The target is the heme-degrading monooxygenase HmoA from Bacteroidota.

Target sequence: MKMITLWCMLLFGSSSLPEKYVVEIIRYKVPADQQKDFEAAYAEGGKSLKASPYCLHYEVIHGIEEPEKYIVRIHWTSKEDHEKLFRQSAAFRSFFKEVRPFFDNIEEMKHYDQTSISWTK

Starting antibody Fv, numbered sequentially along each chain: VH: QVQLQQSGPRLVRPSQTLSLTCAISGDSITNPRLRISWIRQSPSRGLEWLGRTYYLSEWKNDYAVSVKSRITVNPDTSRNQFTLQLNSVTPEDTALYYCARFTWVYSRFDIWGQGTLVTVSS VL: QSALTQPASVSGSPGQSITISCTGTSSDGGELGGVSWYQQHPDKAPKVLLYEVNKRASGVSSRFSGSKSGNTASLTISGLQAEDQADYHCSSFEDIYTNVFGGGTKLTVL

The predicted pose of the binder on its target:
């Protein structure tokens, strides 16, 4: 259960602080003739990420200066939820089935904590 | 052409630590696409997958549950090789040990070393 | 332990077809369906024959074919030849981060 926030008028409320999550950044290098299939795999695999209670957000971005590079950004409820609970789930097995052909194209995969520093126009 | 060259035969006493090497030519062990597994073979158990090591932002290991408490694989980037260590060996660890490259795109072990015969006896 | 069960041995005469089974206990129902097969001659390292159930590795004869039904994969060798006498191993994922082999099958060509 999330902790109490000061601006909730009732019993307790949510904080205006950023929701706690962990960001995973996966960097791929995908040859031009495989990029259509890569994006299709993640479009289908994204359905499995969306179905998981441990995944809060995902997006796939394509490099401009480096046309063979992609970044997959995934928000997880925690690193442990990603690495233990998600990996044991049916959603993960469905995700793996779709994206496995591209696991050899991964160049980097790291987790990052949120900070309080953000801004949106 | 990627090739895997393994160290020569080993005789090890029970309770000691086994140490084997697998040297890679034709690719860098820091290439994320290079994933090396260790697989051993004995008459009683056939082929047994022991684990996999690769570099992805950091060194990663996946170990078989049966050996997880005793196995360590260490990279040596200067020699472009991996060293398998298996602690507290018994005669049941006597086997022919292979290293092999695994690929996710084809889900197969496509390149194998020549094997290292290990005998554990008093 | 082996999560994949193979017969210990099979035999056949030249020209015949034989089939080697590989039965997994996987609960995934084919979601990890990357079954691969390896041929091993005496004193040699295993060599990949098939991958992804039914795809032949480069240079492998069309006499070797693969199939899967439920949790059982099969390797079929048609037109059996003396050179096919070898050990045959199947492999699959145990889970997505670990692999498993079958116990192996010795093929004798009579």
């Amino acid at each position: 259960m999330k902790m109490i926030t000061l601006w909730c008028m009732l019993l307790f409320g949510s904080s205006s602080l950023p929701e706690k999550y962990v960001v995973e950044i996966i960097r791929y290098k995908v040859p031009a003739d495989q990029q259509k299939d890569f994006e299709a795999a993640y479009a289908e695999g994204g359905k499995s990420l969306k179905a998981s209670p441990y995944c809060l957000h995902y997006e796939v971005i394509h490099g401009i200066e480096e046309p063979e590079k992609y970044i997959v950004r995934i928000h997880w409820t925690s690193k442990e939820d990603h690495e233990k609970l998600f990996r044991q789930s049916a959603a993960f097995r469905s995700f793996f089935k779709e994206v496995r052909p591209f696991f050899d194209n991964i160049e980097e995969m790291k987790h990052y904590d949120q900070t309080s520093i953000s801004w949106t126009k | 052409q990627v090739q895997l060259q393994q160290s020569g035969p080993r005789l090890v006493r029970p309770s000691q630590t086994l140490s084997l090497t697998c040297a890679i030519s034709g690719d860098s062990i820091t290439n994320p696409r290079l994933r090396i597994s260790w697989i051993r073979q004995s008459p009683s158990r056939g082929l047994e997958w022991l684990g996999r090591t690769y570099y992805l932002s950091e060194w990663k290991n996946d170990y078989a549950v049966s050996v997880k408490s005793r196995i360590t694989v260490n990279p040596d980037t200067s020699r472009n090789q991996f060293t398998l260590q298996l602690n507290s060996v018994t005669p049941e660890d006597t086997a022919l040990y292979y290293c092999a490259r695994f690929t996710w795109v084809y889900s197969r072990f496509d390149i194998w070393g020549q094997g290292t015969l290990v005998t554990v006896s008093s | 332990q082996s999560a994949l069960t193979q017969p210990a041995s099979v035999s056949g005469s030249p020209g015949q077809s034989i089939t080697i089974s590989c039965t997994g206990t996987s609960s995934d129902g084919g979601e990890l369906g990357g079954v691969s097969w390896y041929q091993q001659h005496p004193d040699k390292a295993p060599k990949v024959l098939l991958y992804e159930v039914n795809k032949r590795a480069s240079g492998v004869s069309s006499r070797f074919s693969g199939s899967k039904s439920g949790n059982t994969a099969s390797l079929t060798i048609s037109g059996l030849q003396a050179e096919d006498q070898a050990d045959y191993h199947c492999s699959s994922f145990e889970d997505i981060y670990t692999n498993v082999f079958g116990g192996g099958t010795k093929l004798t060509v009579l």

The structures and binding effects described here may be plausible, but all are computed and none is measured.

Trial 1 puts methionine in place of heavy-chain Arg33, which rests against target Asp104, and tyrosine in place of light-chain Glu52, which forms a salt bridge with target Arg100. The pair is predicted to diminish binding, so the starting design remains the template, the best design so far. The variant cannot be placed reliably on the target. Each change removes a charge beside an opposite one, a possible cost, but their effects cannot be separated.

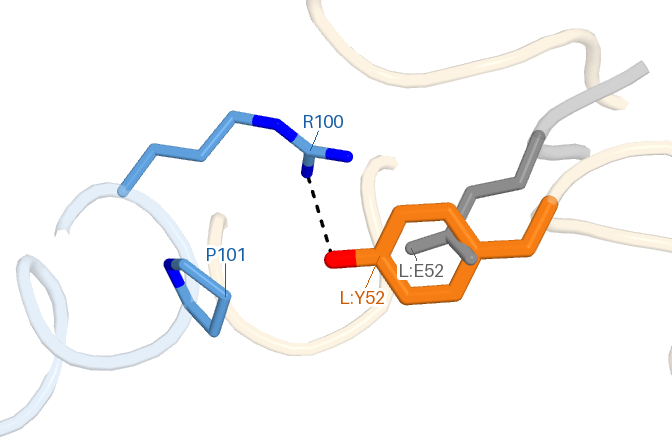
Tyrosine in place of light-chain Glu52 near target Arg100 and Pro101, with the old side chain gray, the new one orange and target residues blue. Only one of the repeated predictions is pictured each time, with dashes for its possible hydrogen bonds; a bond that most other predictions lack is treated as absent in the text.

Trial 2 has glycine in place of heavy-chain Pro32 and proline in place of heavy-chain Arg35. The original proline touches target Glu107, while the arginine hydrogen-bonds to the backbone of target Phe103 and pairs with target Asp104. Together they are expected to reduce affinity, and both are dropped. No dependable pose emerges. Lost polar contacts or altered backbone flexibility could be responsible.

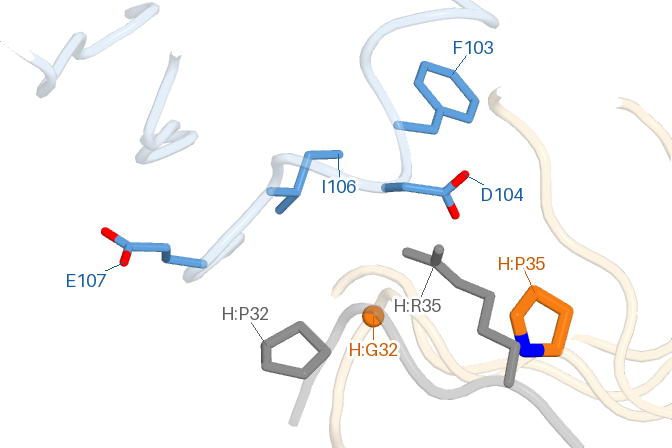
Glycine and proline in place of heavy-chain Pro32 and Arg35, with target Phe103, Asp104 and Glu107.

Trial 3 tests glycine in place of heavy-chain Arg35 alone, the partner of target Phe103 and Asp104. Predicted binding diminishes, and the template stands. The pose is uncertain, but glycine offers neither a charge nor side-chain hydrogen bonds, which suggests that the arginine's polar contacts matter.

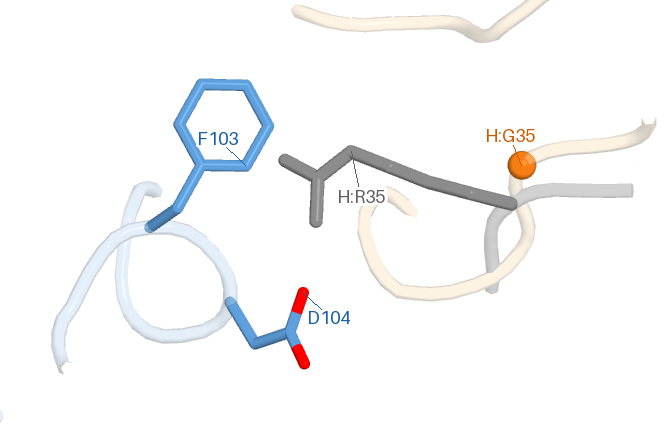
Glycine in place of heavy-chain Arg35, beside target Phe103 and Asp104.

Trial 4 puts valine in place of heavy-chain Trp104, which lies against target Phe96, Arg100, Phe103 and Asp104 and hydrogen-bonds through its backbone to the arginine and aspartate. Affinity is expected to stay about the same, and the template keeps tryptophan. Valine still reaches both phenylalanines, and the backbone hydrogen bond of heavy-chain Val105 shifts from target Asp104 to Arg100. A smaller hydrophobic group seems sufficient here.

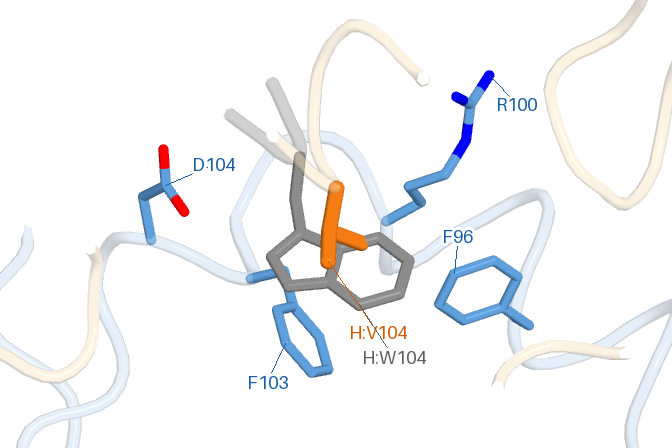
Valine in place of heavy-chain Trp104, among target Phe96, Arg100, Phe103 and Asp104.

In trial 5, phenylalanine stands in place of heavy-chain Leu56, a CDR-H2 residue nestled against target Ile106, Glu108 and Met109. The change is predicted to diminish binding sharply and is discarded. There is no trustworthy pose to inspect. Since both side chains are hydrophobic, the likelier problem is fitting a larger, rigid ring against the target's strand.

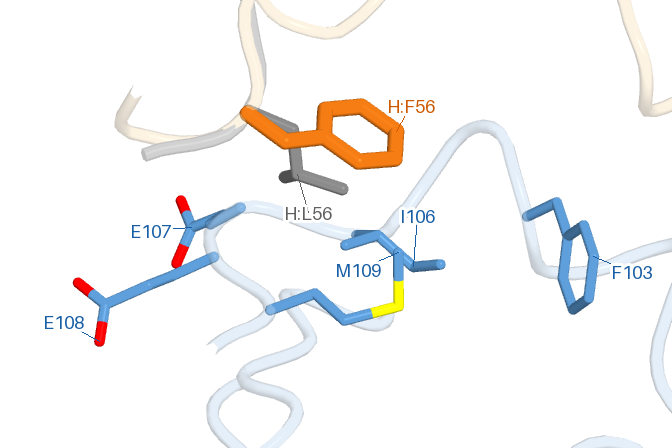
Phenylalanine in place of heavy-chain Leu56, near target Ile106, Glu108 and Met109.

Trial 6 tries tyrosine in place of heavy-chain Arg33, the neighbor of target Asp104. This is expected to reduce affinity, so arginine stays. The complex is not modelled with confidence, though losing a positive charge beside an acidic residue is a reasonable explanation.

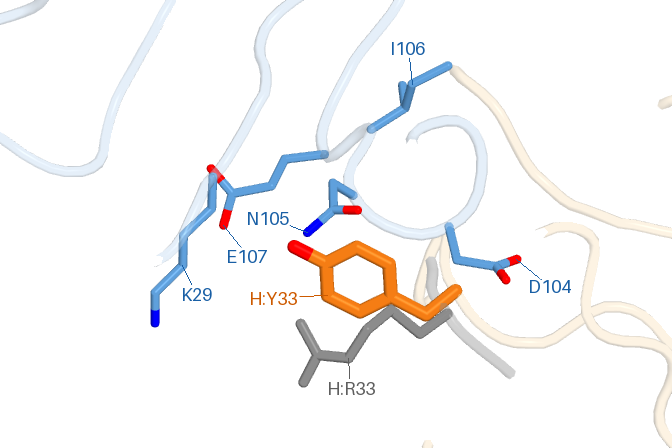
Tyrosine in place of heavy-chain Arg33, with target Lys29 and Asp104 through Glu107.

Trial 7 combines methionine in place of heavy-chain Pro32, which touches target Glu107, with arginine in place of heavy-chain Trp104, which covers target Phe96, Arg100, Phe103 and Asp104. A large reduction in affinity is expected, and neither is kept. No reliable pose results. Arginine would bring a positive charge close to the target's phenylalanines and Arg100, where valine is tolerated, but the methionine may share the blame.

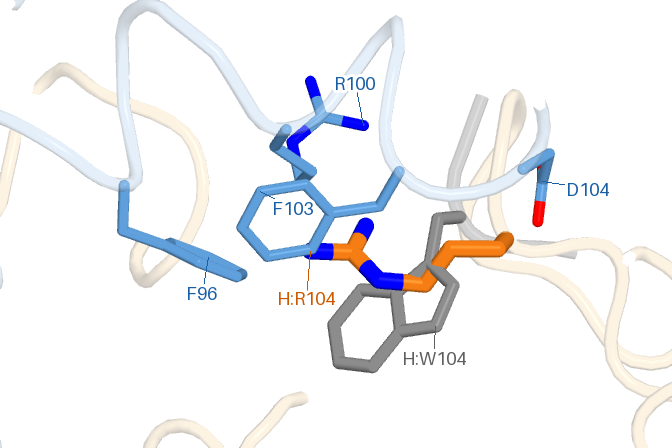
Arginine in place of heavy-chain Trp104, overlaid on the template's pose with target Phe96, Arg100, Phe103 and Asp104.

Trial 8 puts glycine in place of light-chain Glu52, the salt-bridge partner of target Arg100. Predicted binding is essentially unchanged, and the template is retained. Glycine makes no lasting contact, and heavy-chain Trp104 and Ser107 lose their hydrogen bonds to target Arg100. Meanwhile heavy-chain Arg33 bonds to the backbone of target Asp104, and heavy-chain Tyr54 meets target Phe103. The salt bridge appears dispensable, perhaps because other contacts compensate.

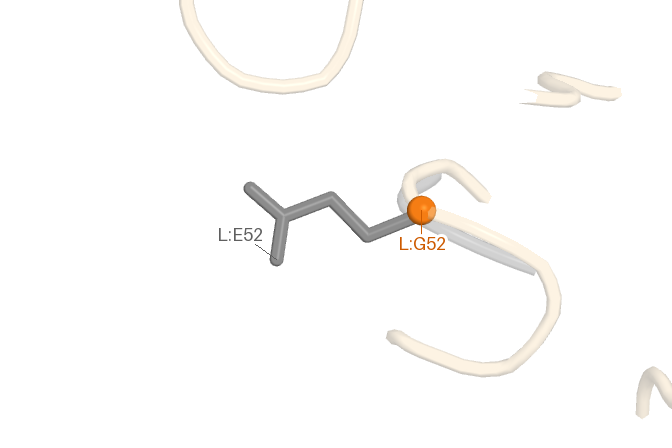
Glycine in place of light-chain Glu52, with the old binder overlaid on the new pose.

Trial 9 has tryptophan in place of heavy-chain Arg33, which sits against target Asp104. It is predicted to diminish binding and is set aside, with no convincing pose. Methionine, tyrosine and tryptophan all lack the arginine's charge, so bulk seems a poor substitute for charge here.

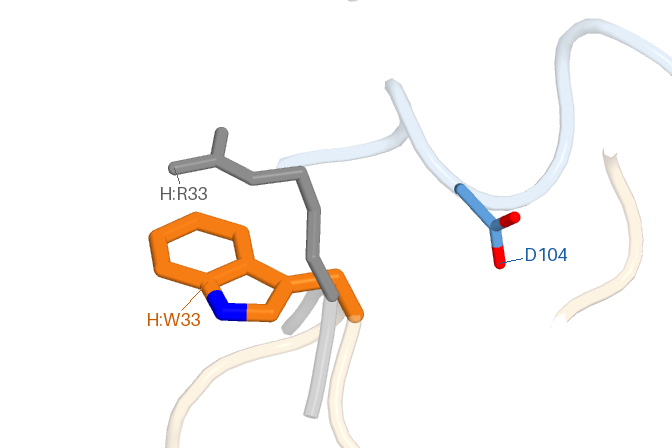
Tryptophan in place of heavy-chain Arg33, beside target Asp104.

Trial 10 puts serine in place of light-chain Ile96, a CDR-L3 residue in contact with target Phe92 and Phe96. The change is predicted to boost binding and enters the template. Serine only grazes target Phe96, but light-chain Tyr97 now reaches that ring, while heavy-chain Trp104 loses its backbone bond to target Arg100. The smaller residue may let the loop settle better against the helix.

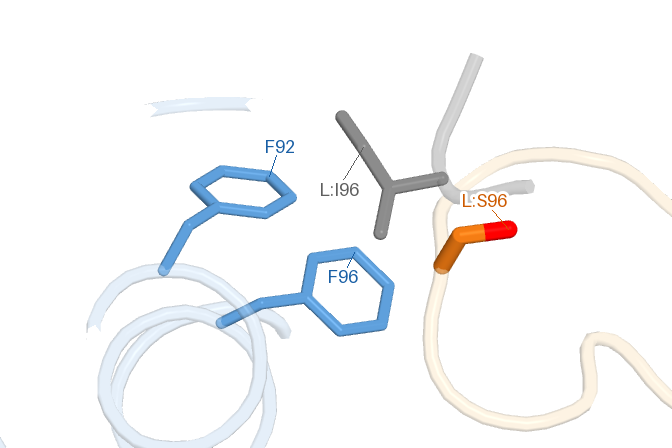
Serine in place of light-chain Ile96, near target Phe92 and Phe96.

Trial 11 tests isoleucine in place of light-chain Gly33, a CDR-L1 residue with no persistent target contact. Affinity is expected to be enhanced, and this variant becomes the template. Isoleucine lies against target Arg93, Phe96 and Arg100, and light-chain Glu31 gains a backbone hydrogen bond to target Arg93 and a salt bridge with target Lys97. Filling space beside the ring and the arginines' aliphatic stems probably outweighs a lost bond between heavy-chain Ser57 and target Met109.

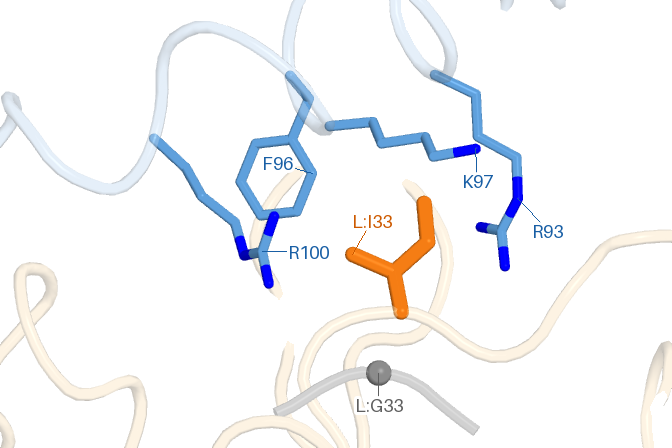
Isoleucine in place of light-chain Gly33, among target Arg93, Phe96, Lys97 and Arg100.

Trial 12 pairs threonine in place of heavy-chain Val105, whose backbone bonds to target Asp104, with phenylalanine in place of light-chain Tyr97, which contacts target Arg87, Phe92, Phe96 and Phe103. Expected affinity holds about level, and neither is adopted. Threonine keeps the backbone bond and adds hydrogen bonds to target Asp104 and the backbone of target Pro101. Phenylalanine retains the tyrosine's contacts except target Phe96. The effects may cancel, or each may be small.

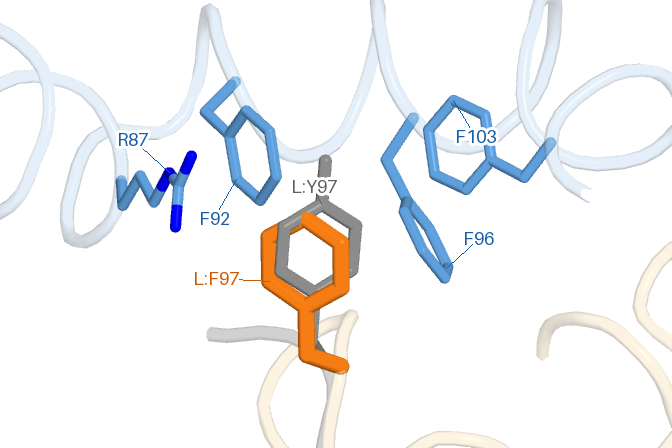
Phenylalanine in place of light-chain Tyr97, with target Arg87, Phe92, Phe96 and Phe103.

In trial 13, leucine goes in place of light-chain Gly34, which just brushes target Arg100. No appreciable change in binding is predicted, so glycine stays. Leucine meets target Phe96 and Arg100, but light-chain Ile33 and Phe93 lose touch with that arginine. It seems to take over surface that its neighbors already cover.

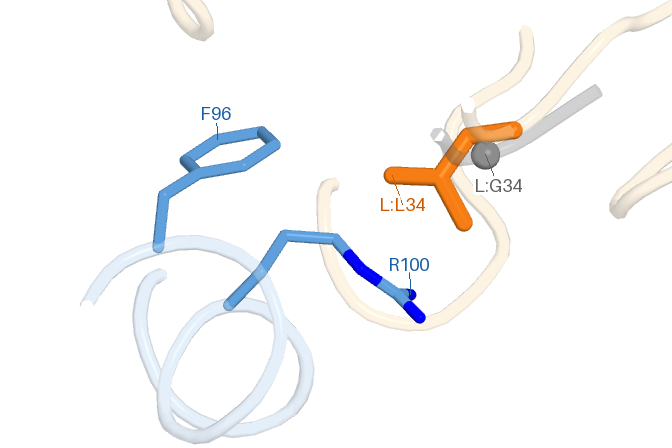
Leucine in place of light-chain Gly34, beside target Phe96 and Arg100.

Trial 14 puts glycine in place of heavy-chain Thr103, which makes only glancing contact with target Asp104. This is expected to reduce affinity greatly and is rejected. Glycine has no stable contact, and heavy-chain Trp104 loses both its packing and its backbone bond with target Asp104. Heavy-chain Arg35 gives up its bond to target Phe103, though some polar contacts of the starting design return. The threonine may hold CDR-H3 in a shape that flexible glycine cannot maintain.

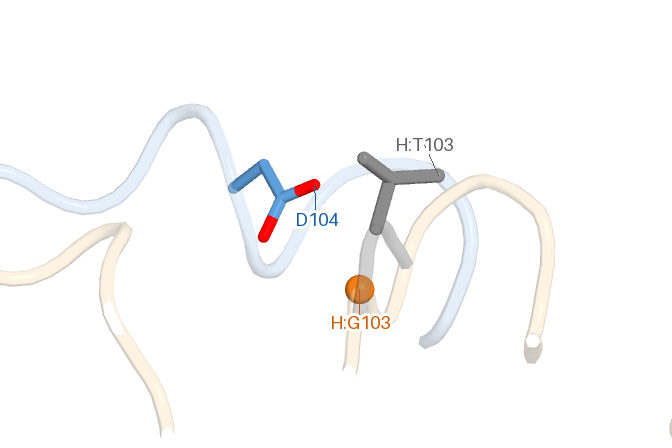
Glycine in place of heavy-chain Thr103, near target Asp104.

Trial 15 has glutamate in place of heavy-chain Ser57, which leans on target Lys110. It is predicted to boost binding and joins the template. Glutamate forms a salt bridge with that lysine and a hydrogen bond to the backbone of target Met109. Elsewhere, heavy-chain Arg35 recovers its salt bridge with target Asp104, and light-chain Ile33 reaches target Lys97. These gains apparently outweigh placing the glutamate against the like-charged target Glu108.

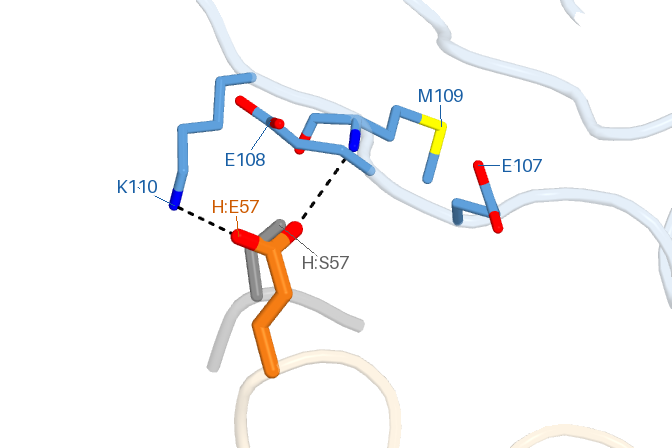
Glutamate in place of heavy-chain Ser57, alongside target Glu107, Glu108, Met109 and Lys110.

Trial 16 combines arginine in place of heavy-chain Val105, backbone-bonded to target Asp104, with threonine in place of light-chain Tyr97, which touches target Arg87, Phe92, Phe96 and Phe103. The pair is expected to enhance affinity, and both pass into the template. Arginine preserves the backbone bond, reaches target Gln34 and adds a backbone-to-backbone hydrogen bond with target Pro101. Threonine makes no sustained contact. The arginine's reach may help, but neither change is tested alone, so neither can take the credit.

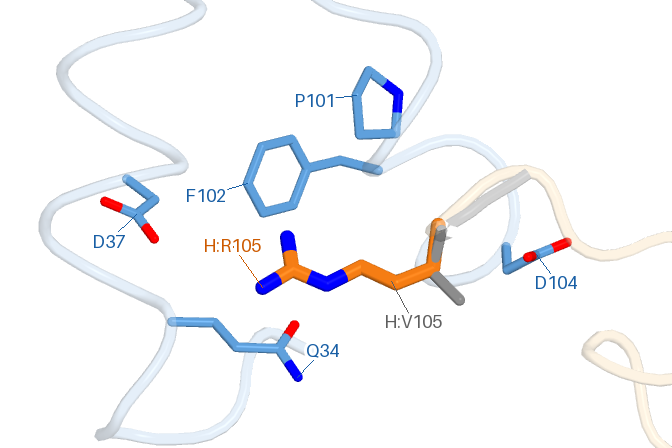
Arginine in place of heavy-chain Val105, with target Gln34, Asp37, Pro101 and Asp104.

Trial 17 puts glycine in place of heavy-chain Glu57, which engages target Glu108, Met109 and Lys110, and leucine in place of light-chain Phe93, which rests on target Phe96. Binding is predicted to diminish, leaving the template as it is. Glycine merely skims the strand, leucine contacts target Phe96 and Arg100, and heavy-chain Arg35 loses its salt bridge. The missing polar contacts are a likely cause, although leucine may contribute.

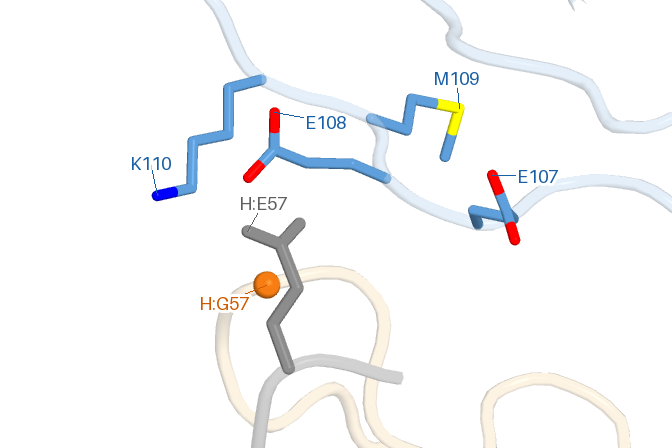
Glycine in place of heavy-chain Glu57, alongside target Glu107, Glu108, Met109 and Lys110.

The best design is the template from trial 16, which carries heavy-chain Glu57 and Arg105 and light-chain Ile33, Ser96 and Thr97. Together these changes are expected to enhance affinity greatly over the start, and the interface is modelled with confidence.

Final sequence: VH: QVQLQQSGPRLVRPSQTLSLTCAISGDSITNPRLRISWIRQSPSRGLEWLGRTYYLEEWKNDYAVSVKSRITVNPDTSRNQFTLQLNSVTPEDTALYYCARFTWRYSRFDIWGQGTLVTVSS VL: QSALTQPASVSGSPGQSITISCTGTSSDGGELIGVSWYQQHPDKAPKVLLYEVNKRASGVSSRFSGSKSGNTASLTISGLQAEDQADYHCSSFEDSTTNVFGGGTKLTVL

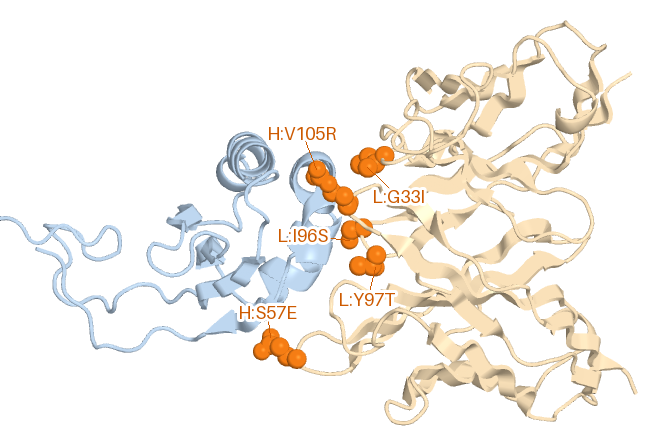
The whole final complex, with the target pale blue, the binder pale orange and side chains that differ from the start as orange spheres.

The predictions favor a binder that covers the target's aromatic patch and complements the charges around it. Target Phe96 and Phe103 suit a hydrophobic residue at heavy-chain position 104, either tryptophan or valine. Light-chain Ile33 extends that cover along the helix bearing target Arg93, Phe96 and Lys97, with light-chain Glu31 pairing with the lysine. In CDR-L3, small serine is preferred to isoleucine at light-chain position 96, and a ring at 97 is unnecessary, at least alongside heavy-chain Arg105.

Around target Asp104, the predictions favor arginines at heavy-chain positions 33 and 35, backbone hydrogen bonds from CDR-H3, and threonine at heavy-chain position 103, probably for loop support. Along the target's strand, they favor leucine at heavy-chain position 56 against target Ile106, and glutamate at 57 facing target Lys110.

They argue against uncharged replacements for heavy-chain Arg33 or Arg35, phenylalanine at heavy-chain position 56 and glycine at 103. On the weaker evidence of paired changes, arginine at heavy-chain position 104 and glycine at 57 are also best avoided.